Q: The target is a lactococcin 972 family bacteriocin from Streptomyces.

Target sequence: MRTSARRLAAIAIGGAFLVGVAPAQAAELSASTYGSSGWVSQQHAYAYAKDTKADGDPVYSQYGRENSGDYYLHNKSGSGTTAQSGSGKYIYTLTSCVSLDWQPDTCSSSL

Starting minibinder: MHHSDAYEFNLTGLSDEDKQLLIMLVFAISKGELSNMDIIEAAARRIARHNPEAGEGLLEVARDAS

In silico complex, binder last:
């Protein structure tokens, strides 16, 4: 269990996370499709996945981190909510997707 | 705290098929639509052959949902 996402909920103690609104950062990376909005901020250390449609479908962001690999951030919290990744190596690509039950996922262009 | 109800996975080394499998299973488990641990553990072993971290992460999702 040491490499799972198990620390996501606890990491905010003492962190610089701004409550309620994702910061209006310089456009590091930003991608969206109908129902999902994703971005990267804080010197490319964090990825975000926001659910923008009230249809019950979870959303996700896929991103590559330099010298690390490919990553996936799942957000099942519902419309209007935003998930934040852990801090990590520089994120150089981003795709924002909606998970669809019986059809291919709807994804943004890859950045 | 800011990732509650969220999971971040390392997908490196997985085939496109196994990436889709992992994403689909996390979705189904999170919705309570899949709870059969024999199926989940078999899938986790398949994923872990190429990415042990991702396999362990799938099991963590299942335990959090139980």
């Amino acid at each position: 269990m040491r490499t799972s996402a198990r620390r996501l909920a606890a990491i905010a103690i003492g962190g610089a996370f701004l409550v309620g609104v994702a910061p209006a950062q310089a456009a590091e990376l930003s991608a969206s499709t109908y129902g999902s909005s994703g971005w990267v901020s804080q010197q490319h250390a964090y990825a975000y996945a926001k659910d923008t449609k009230a249809d019950g479908d979870p959303v996700y962001s896929q991103y590559g981190r330099e010298n690390s690999g490919d990553y996936y951030l799942h957000n099942k919290s519902g419309s209007g909510t935003t998930a934040q990744s852990g801090s990590g190596k520089y994120i150089y690509t981003l795709t924002s997707c909606v998970s669809l039950d019986w059809q291919p996922d709807t994804c943004s262009s890859s950045l | 705290m800011h990732h509650s109800d969220a999971y971040e996975f390392n997908l490196t080394g997985l085939s496109d098929e196994d990436k889709q499998l992992l994403i689909m299973l996390v979705f189904a488990i999170s919705k309570g639509e899949l709870s059969n641990m024999d199926i989940i553990e078999a899938a986790a072993r398949r994923i872990a052959r190429h990415n042990p971290e991702a396999g362990e992460g799938l099991l963590e999702v299942a335990r959090d949902a139980s």

A: All structures and effects on binding discussed here are computed predictions, not measurements.

Q: What does V to F at position 61 of the binder do?

A: V61, in helix 3, has no lasting target contact. The mutant is predicted to bind more tightly and becomes the template for further mutations. F61 rests against target H74 and K76, probably bridging a gap that valine cannot.

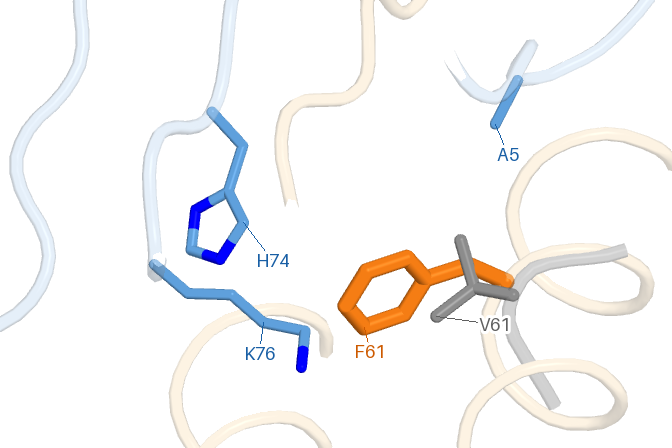
V to F at position 61, with the old side chain gray, the new one orange, and target A5, H74 and K76 blue. Here and below, any dashes link polar atoms that lie close in one sampled model; the discussion ignores those that don't recur across predictions.

Q: And Y to D at position 7?

A: This loop tyrosine touches target R7 and pairs its backbone with target H74. Computed binding goes down. D7 keeps the pairing and forms a salt bridge with target K76, but binder D5 loses its bonds to target K76 and S77, which may outweigh the gain here.

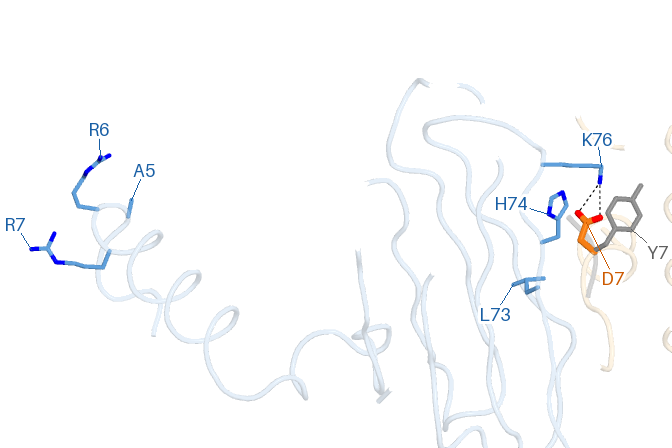
Y to D at position 7, near target R7, H74 and K76.

Q: What about E to M at position 60?

A: E60, in helix 3, grazes target S4 and A5. The mutation is predicted to weaken binding. Methionine finds no stable partner, and binder D5 loses its hydrogen bond to target S77, though such small changes explain little.

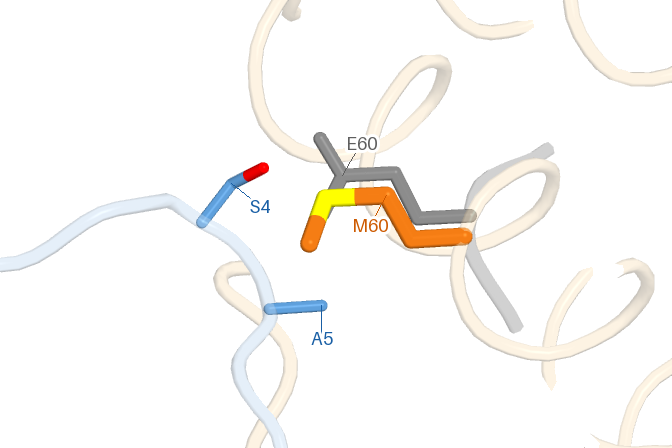
E to M at position 60, near target S4 and A5.

Q: How about S to E at position 4, F to I at position 9 and E to W at position 60?

A: S4 and E60 skim the target's N-terminal segment, while F9, in the binder's strand, lies against target A5 and Y72. The mutant is predicted to bind far more weakly. It cannot be placed reliably on the target, so neither new contacts nor a cause can be assigned.

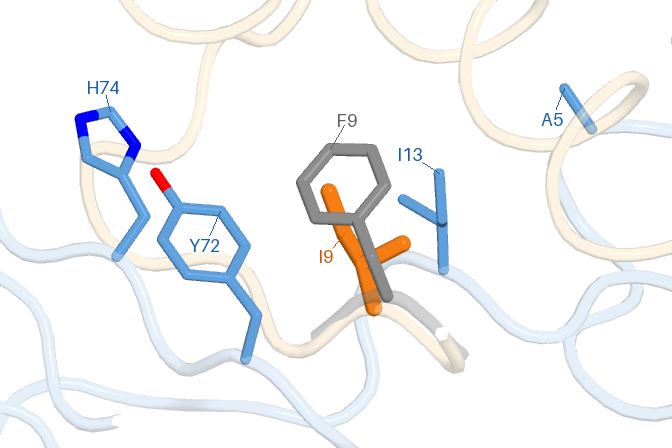
F to I at position 9, near target A5, Y72 and H74.

Q: And I to L at position 23 with E to D at position 60?

A: I23, in helix 1, sits against target Y60 and Y72, and E60 brushes target S4 and A5. The pair is predicted to be deleterious. L23 keeps only Y72, and D60 has no persistent contact. Leucine's different branching may fit less well, but either mutation could be responsible.

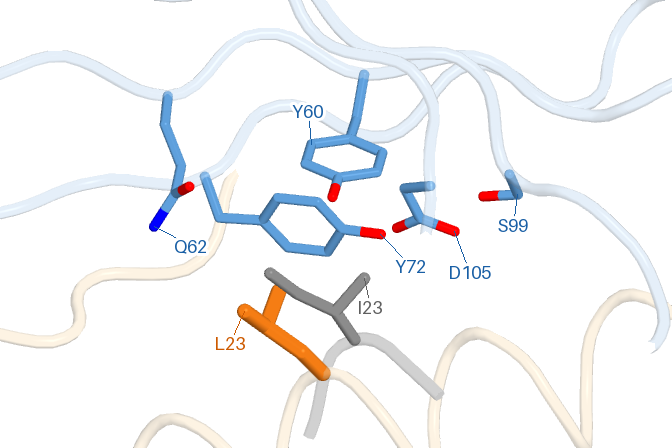
I to L at position 23, near target Y60 and Y72.

Q: What happens with H to S at position 2 and V to L at position 26?

A: H2 has no steady partner, and V26 touches target Y72 and H74. The result is predicted to be neutral, so the template stays. S2 remains free, L26 keeps only Y72, and binder L11 leaves target Q62, apparently at little net cost.

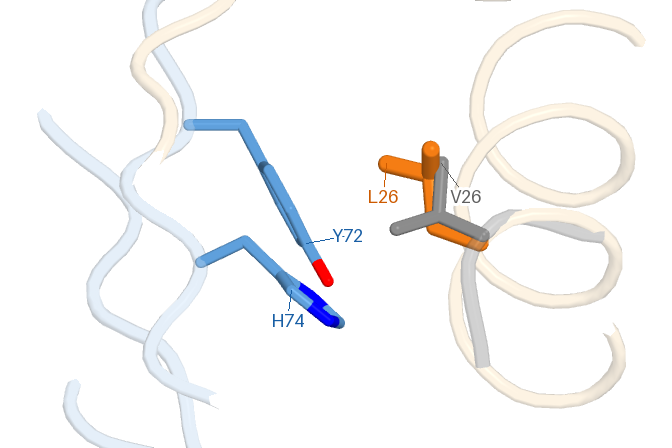
V to L at position 26, near target Y72 and H74.

Q: And F to L at position 61?

A: F61 leans on target H74 and K76. Computed binding goes down. Like valine, leucine holds neither, suggesting that the ring's reach matters more than hydrophobicity alone.

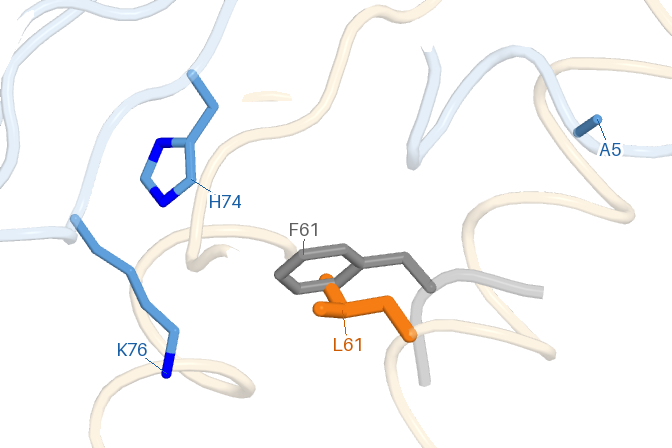
F to L at position 61, near target H74 and K76.

Q: What of L to F at position 22, F to N at position 27 and S to D at position 30?

A: In helix 1, L22 has no regular partner, F27 covers target P58 and S99 through D101, and S30 touches target K76. The combination is predicted to strengthen binding and becomes the template. F22 reaches target Y72, N27 hydrogen-bonds to target S99, and D30 to target H74. Binder K31 adds hydrogen bonds to target S99 and L100. Better polar pairing and added aromatic packing may both help, but the credit cannot be divided.

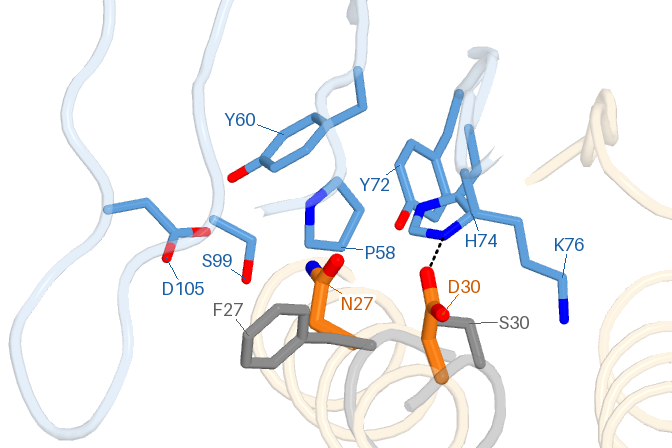
F to N at position 27 and S to D at position 30, near target P58, H74, K76 and S99.

Q: How about A to Y at position 6, Y to T at position 7 and L to R at position 11?

A: These loop residues touch target A83, K76 and Y72, respectively. The mutant is predicted to bind more weakly. Y6 adds target S85 and R11 hydrogen-bonds to target Q62, but T7 leaves K76 and binder D5 loses its backbone hydrogen bonds. Those losses may dominate.

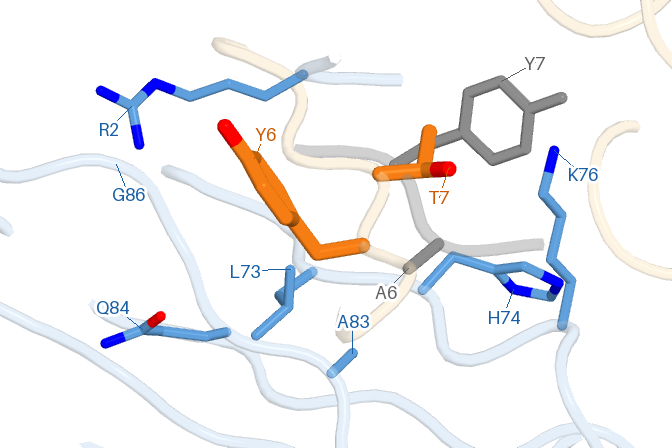
A to Y at position 6 and Y to T at position 7, near target H74, K76 and A83.

Q: And T to K at position 12 with K to W at position 31?

A: T12 hydrogen-bonds to the backbone of target D70, while K31 bonds to target S99 and L100 and pairs its charge with target D101. Computed binding goes down. K12 keeps only a contact with target G69, and W31 reaches target D57 but gives up the salt bridge and the L100 bond. Bulk probably cannot replace those polar links.

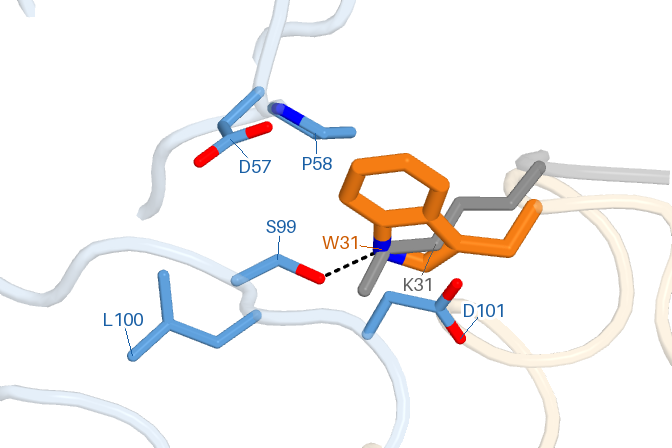
K to W at position 31, near target D57, L100 and D101.

Q: What does D to Y at position 30 do?

A: D30 nestles among target P58, H74 and K76, hydrogen-bonding to the histidine. The mutation is predicted to be deleterious. Tyrosine bonds to the K76 backbone but loses H74, suggesting that a short acceptor suits this spot.

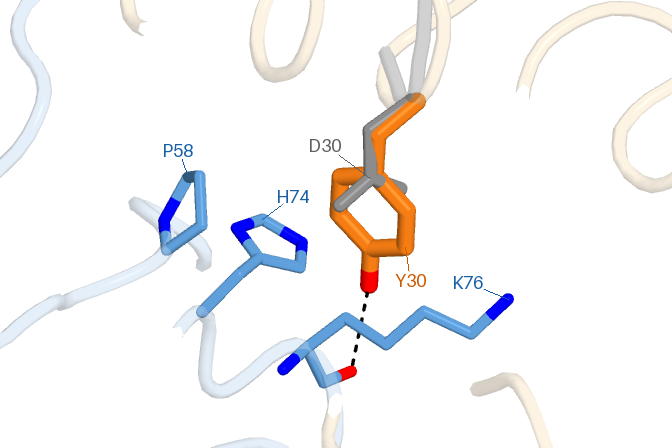
D to Y at position 30, near target P58, H74 and K76, with the old binder overlaid on the new pose.

Q: And Y to D at position 7, N to D at position 27 and I to L at position 29?

A: Y7 meets target H74 and K76, N27 bonds to target S99, and I29 lacks a steady contact. This set is predicted to weaken binding. L29 stays free, and binder D7 and D5 lose K76. D27 keeps the S99 bond but sits near target D101, where like charges may repel.

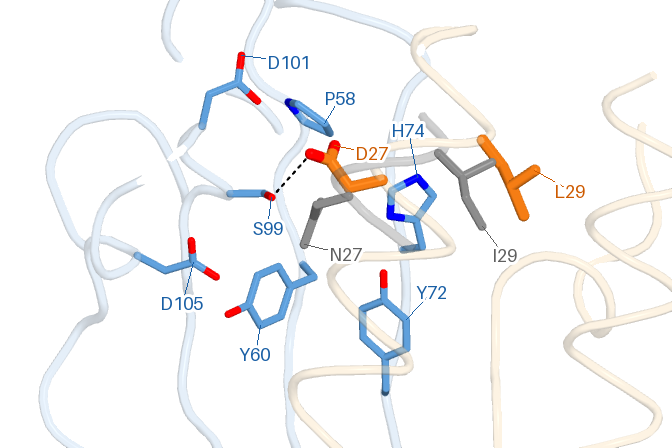
N to D at position 27 and I to L at position 29, near target P58, S99 and D101.

Q: What about I to V at position 23 with D to E at position 30?

A: I23 contacts target Y60, Q62 and Y72, and D30 contacts target P58, H74 and K76. The mutant is predicted to bind more weakly. V23 loses Q62 and E30 keeps only K76, so side-chain length may matter at either site.

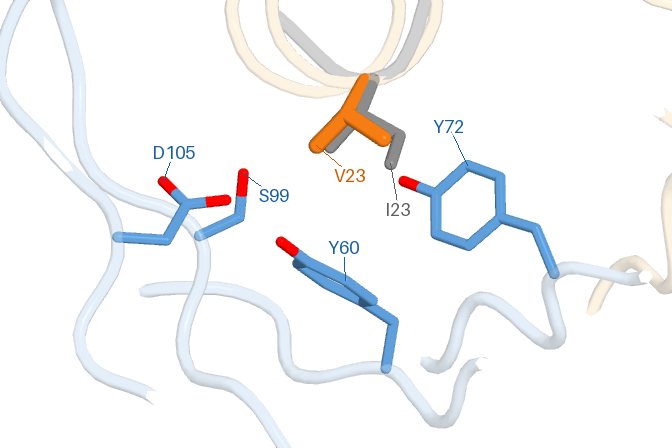
I to V at position 23, near target Y60 and Y72, with the old binder overlaid on the new pose.

Q: And Y to D at position 7 with E to D at position 8?

A: Y7 touches target K76, while E8 hydrogen-bonds to target Y63 and G86 and forms a salt bridge with target R65. Computed binding is about unchanged, and the template stays. D8 keeps the hydrogen bonds but loses R65, while D7 gains a salt bridge to K76, perhaps an even trade.

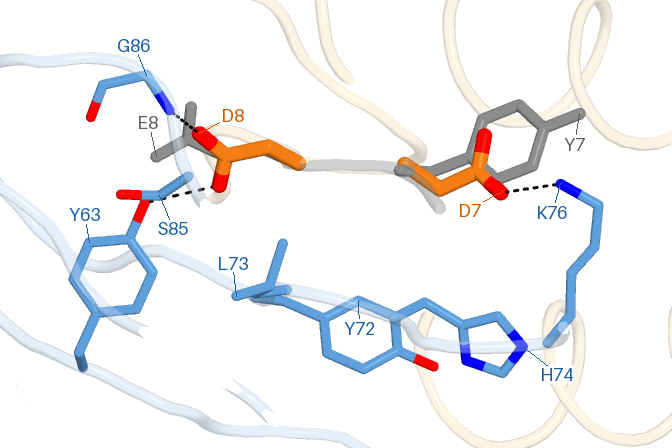
Y to D at position 7 and E to D at position 8, near target Y63, K76 and G86.

Q: What comes of I to S at position 23 and D to N at position 30?

A: I23 lies on target Y60, Q62 and Y72, and D30 bonds to target H74. The pair is predicted to be deleterious. Both replacements only graze the target, and binder F22 and V26 lose Y72, suggesting that the hydrophobic patch loosens.

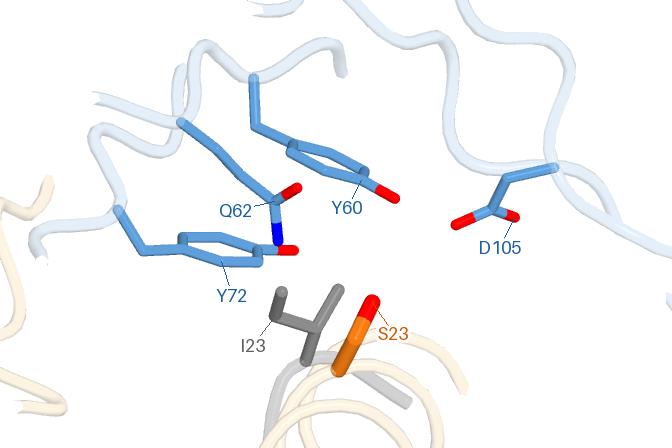
I to S at position 23, near target Y60, Q62 and Y72.

Q: And A to T at position 6 with Y to D at position 7?

A: A6 touches target A83, and Y7 meets target H74 and K76. Computed binding goes up, and this mutant becomes the template. T6 brushes target Q84, while D7 rests on H74 and forms a salt bridge with K76. Binder D5 again loses its hold, but binder N10 gains a hydrogen bond to target Y71 and binder N27 reaches target Y60. Since D7 also appears in neutral and deleterious mutants, its value seems to depend on context, and the light T6 contact does not explain the difference.

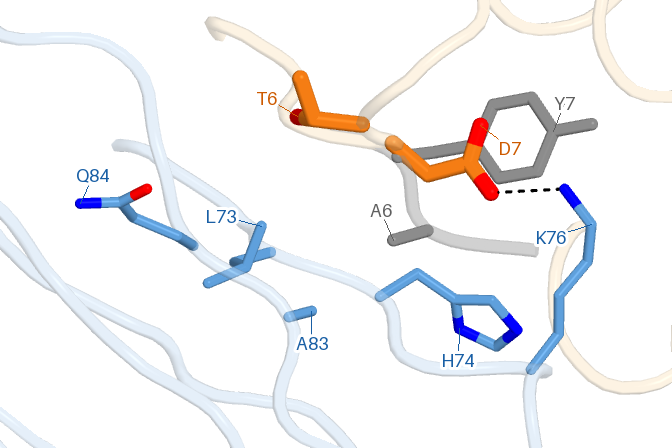
A to T at position 6 and Y to D at position 7, near target H74, K76 and Q84.

Q: Which design is best overall?

A: That template, which carries T6, D7, F22, N27, D30 and F61. It is predicted to bind far more tightly than the start, with a confidently modelled interface.

Its sequence: MHHSDTDEFNLTGLSDEDKQLFIMLVNAIDKGELSNMDIIEAAARRIARHNPEAGEGLLEFARDAS

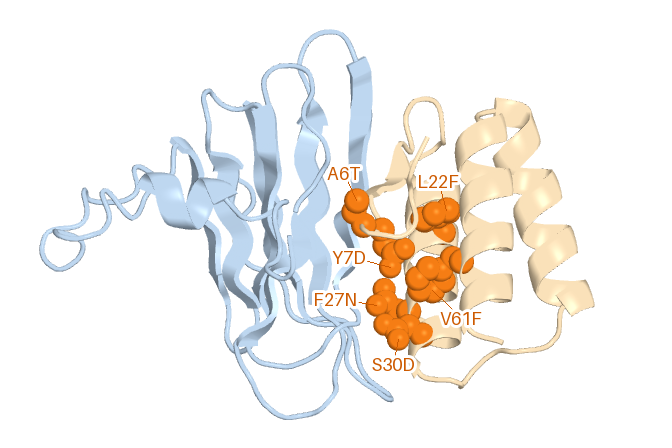
The final complex, with the target pale blue, the binder pale orange and the mutated side chains as orange spheres.

Q: What does this target want from a binder?

A: The predictions favor backbone pairing between binder positions 7 to 12 and target D70, Y72 and H74. Beside it, they favor hydrophobic binder residues F9, F22, I23 and V26 around target Y72, and an aromatic ring at position 61 against target H74 and K76.

Around that core, they favor matched polar groups: binder N27 with target S99, binder D30 with target H74, and salt bridges from binder D7, E8, K19 and K31 to target K76, R65, D70 and D101, respectively, although D7 is favored only alongside T6.

They disfavor leucine at position 61, tyrosine at 30 and methionine at 60. With less certainty, because these mutations come in combinations, they also argue against shrinking or reshaping binder I23, putting an acid near target D101, or giving up the polar bonds of binder T12 and K31.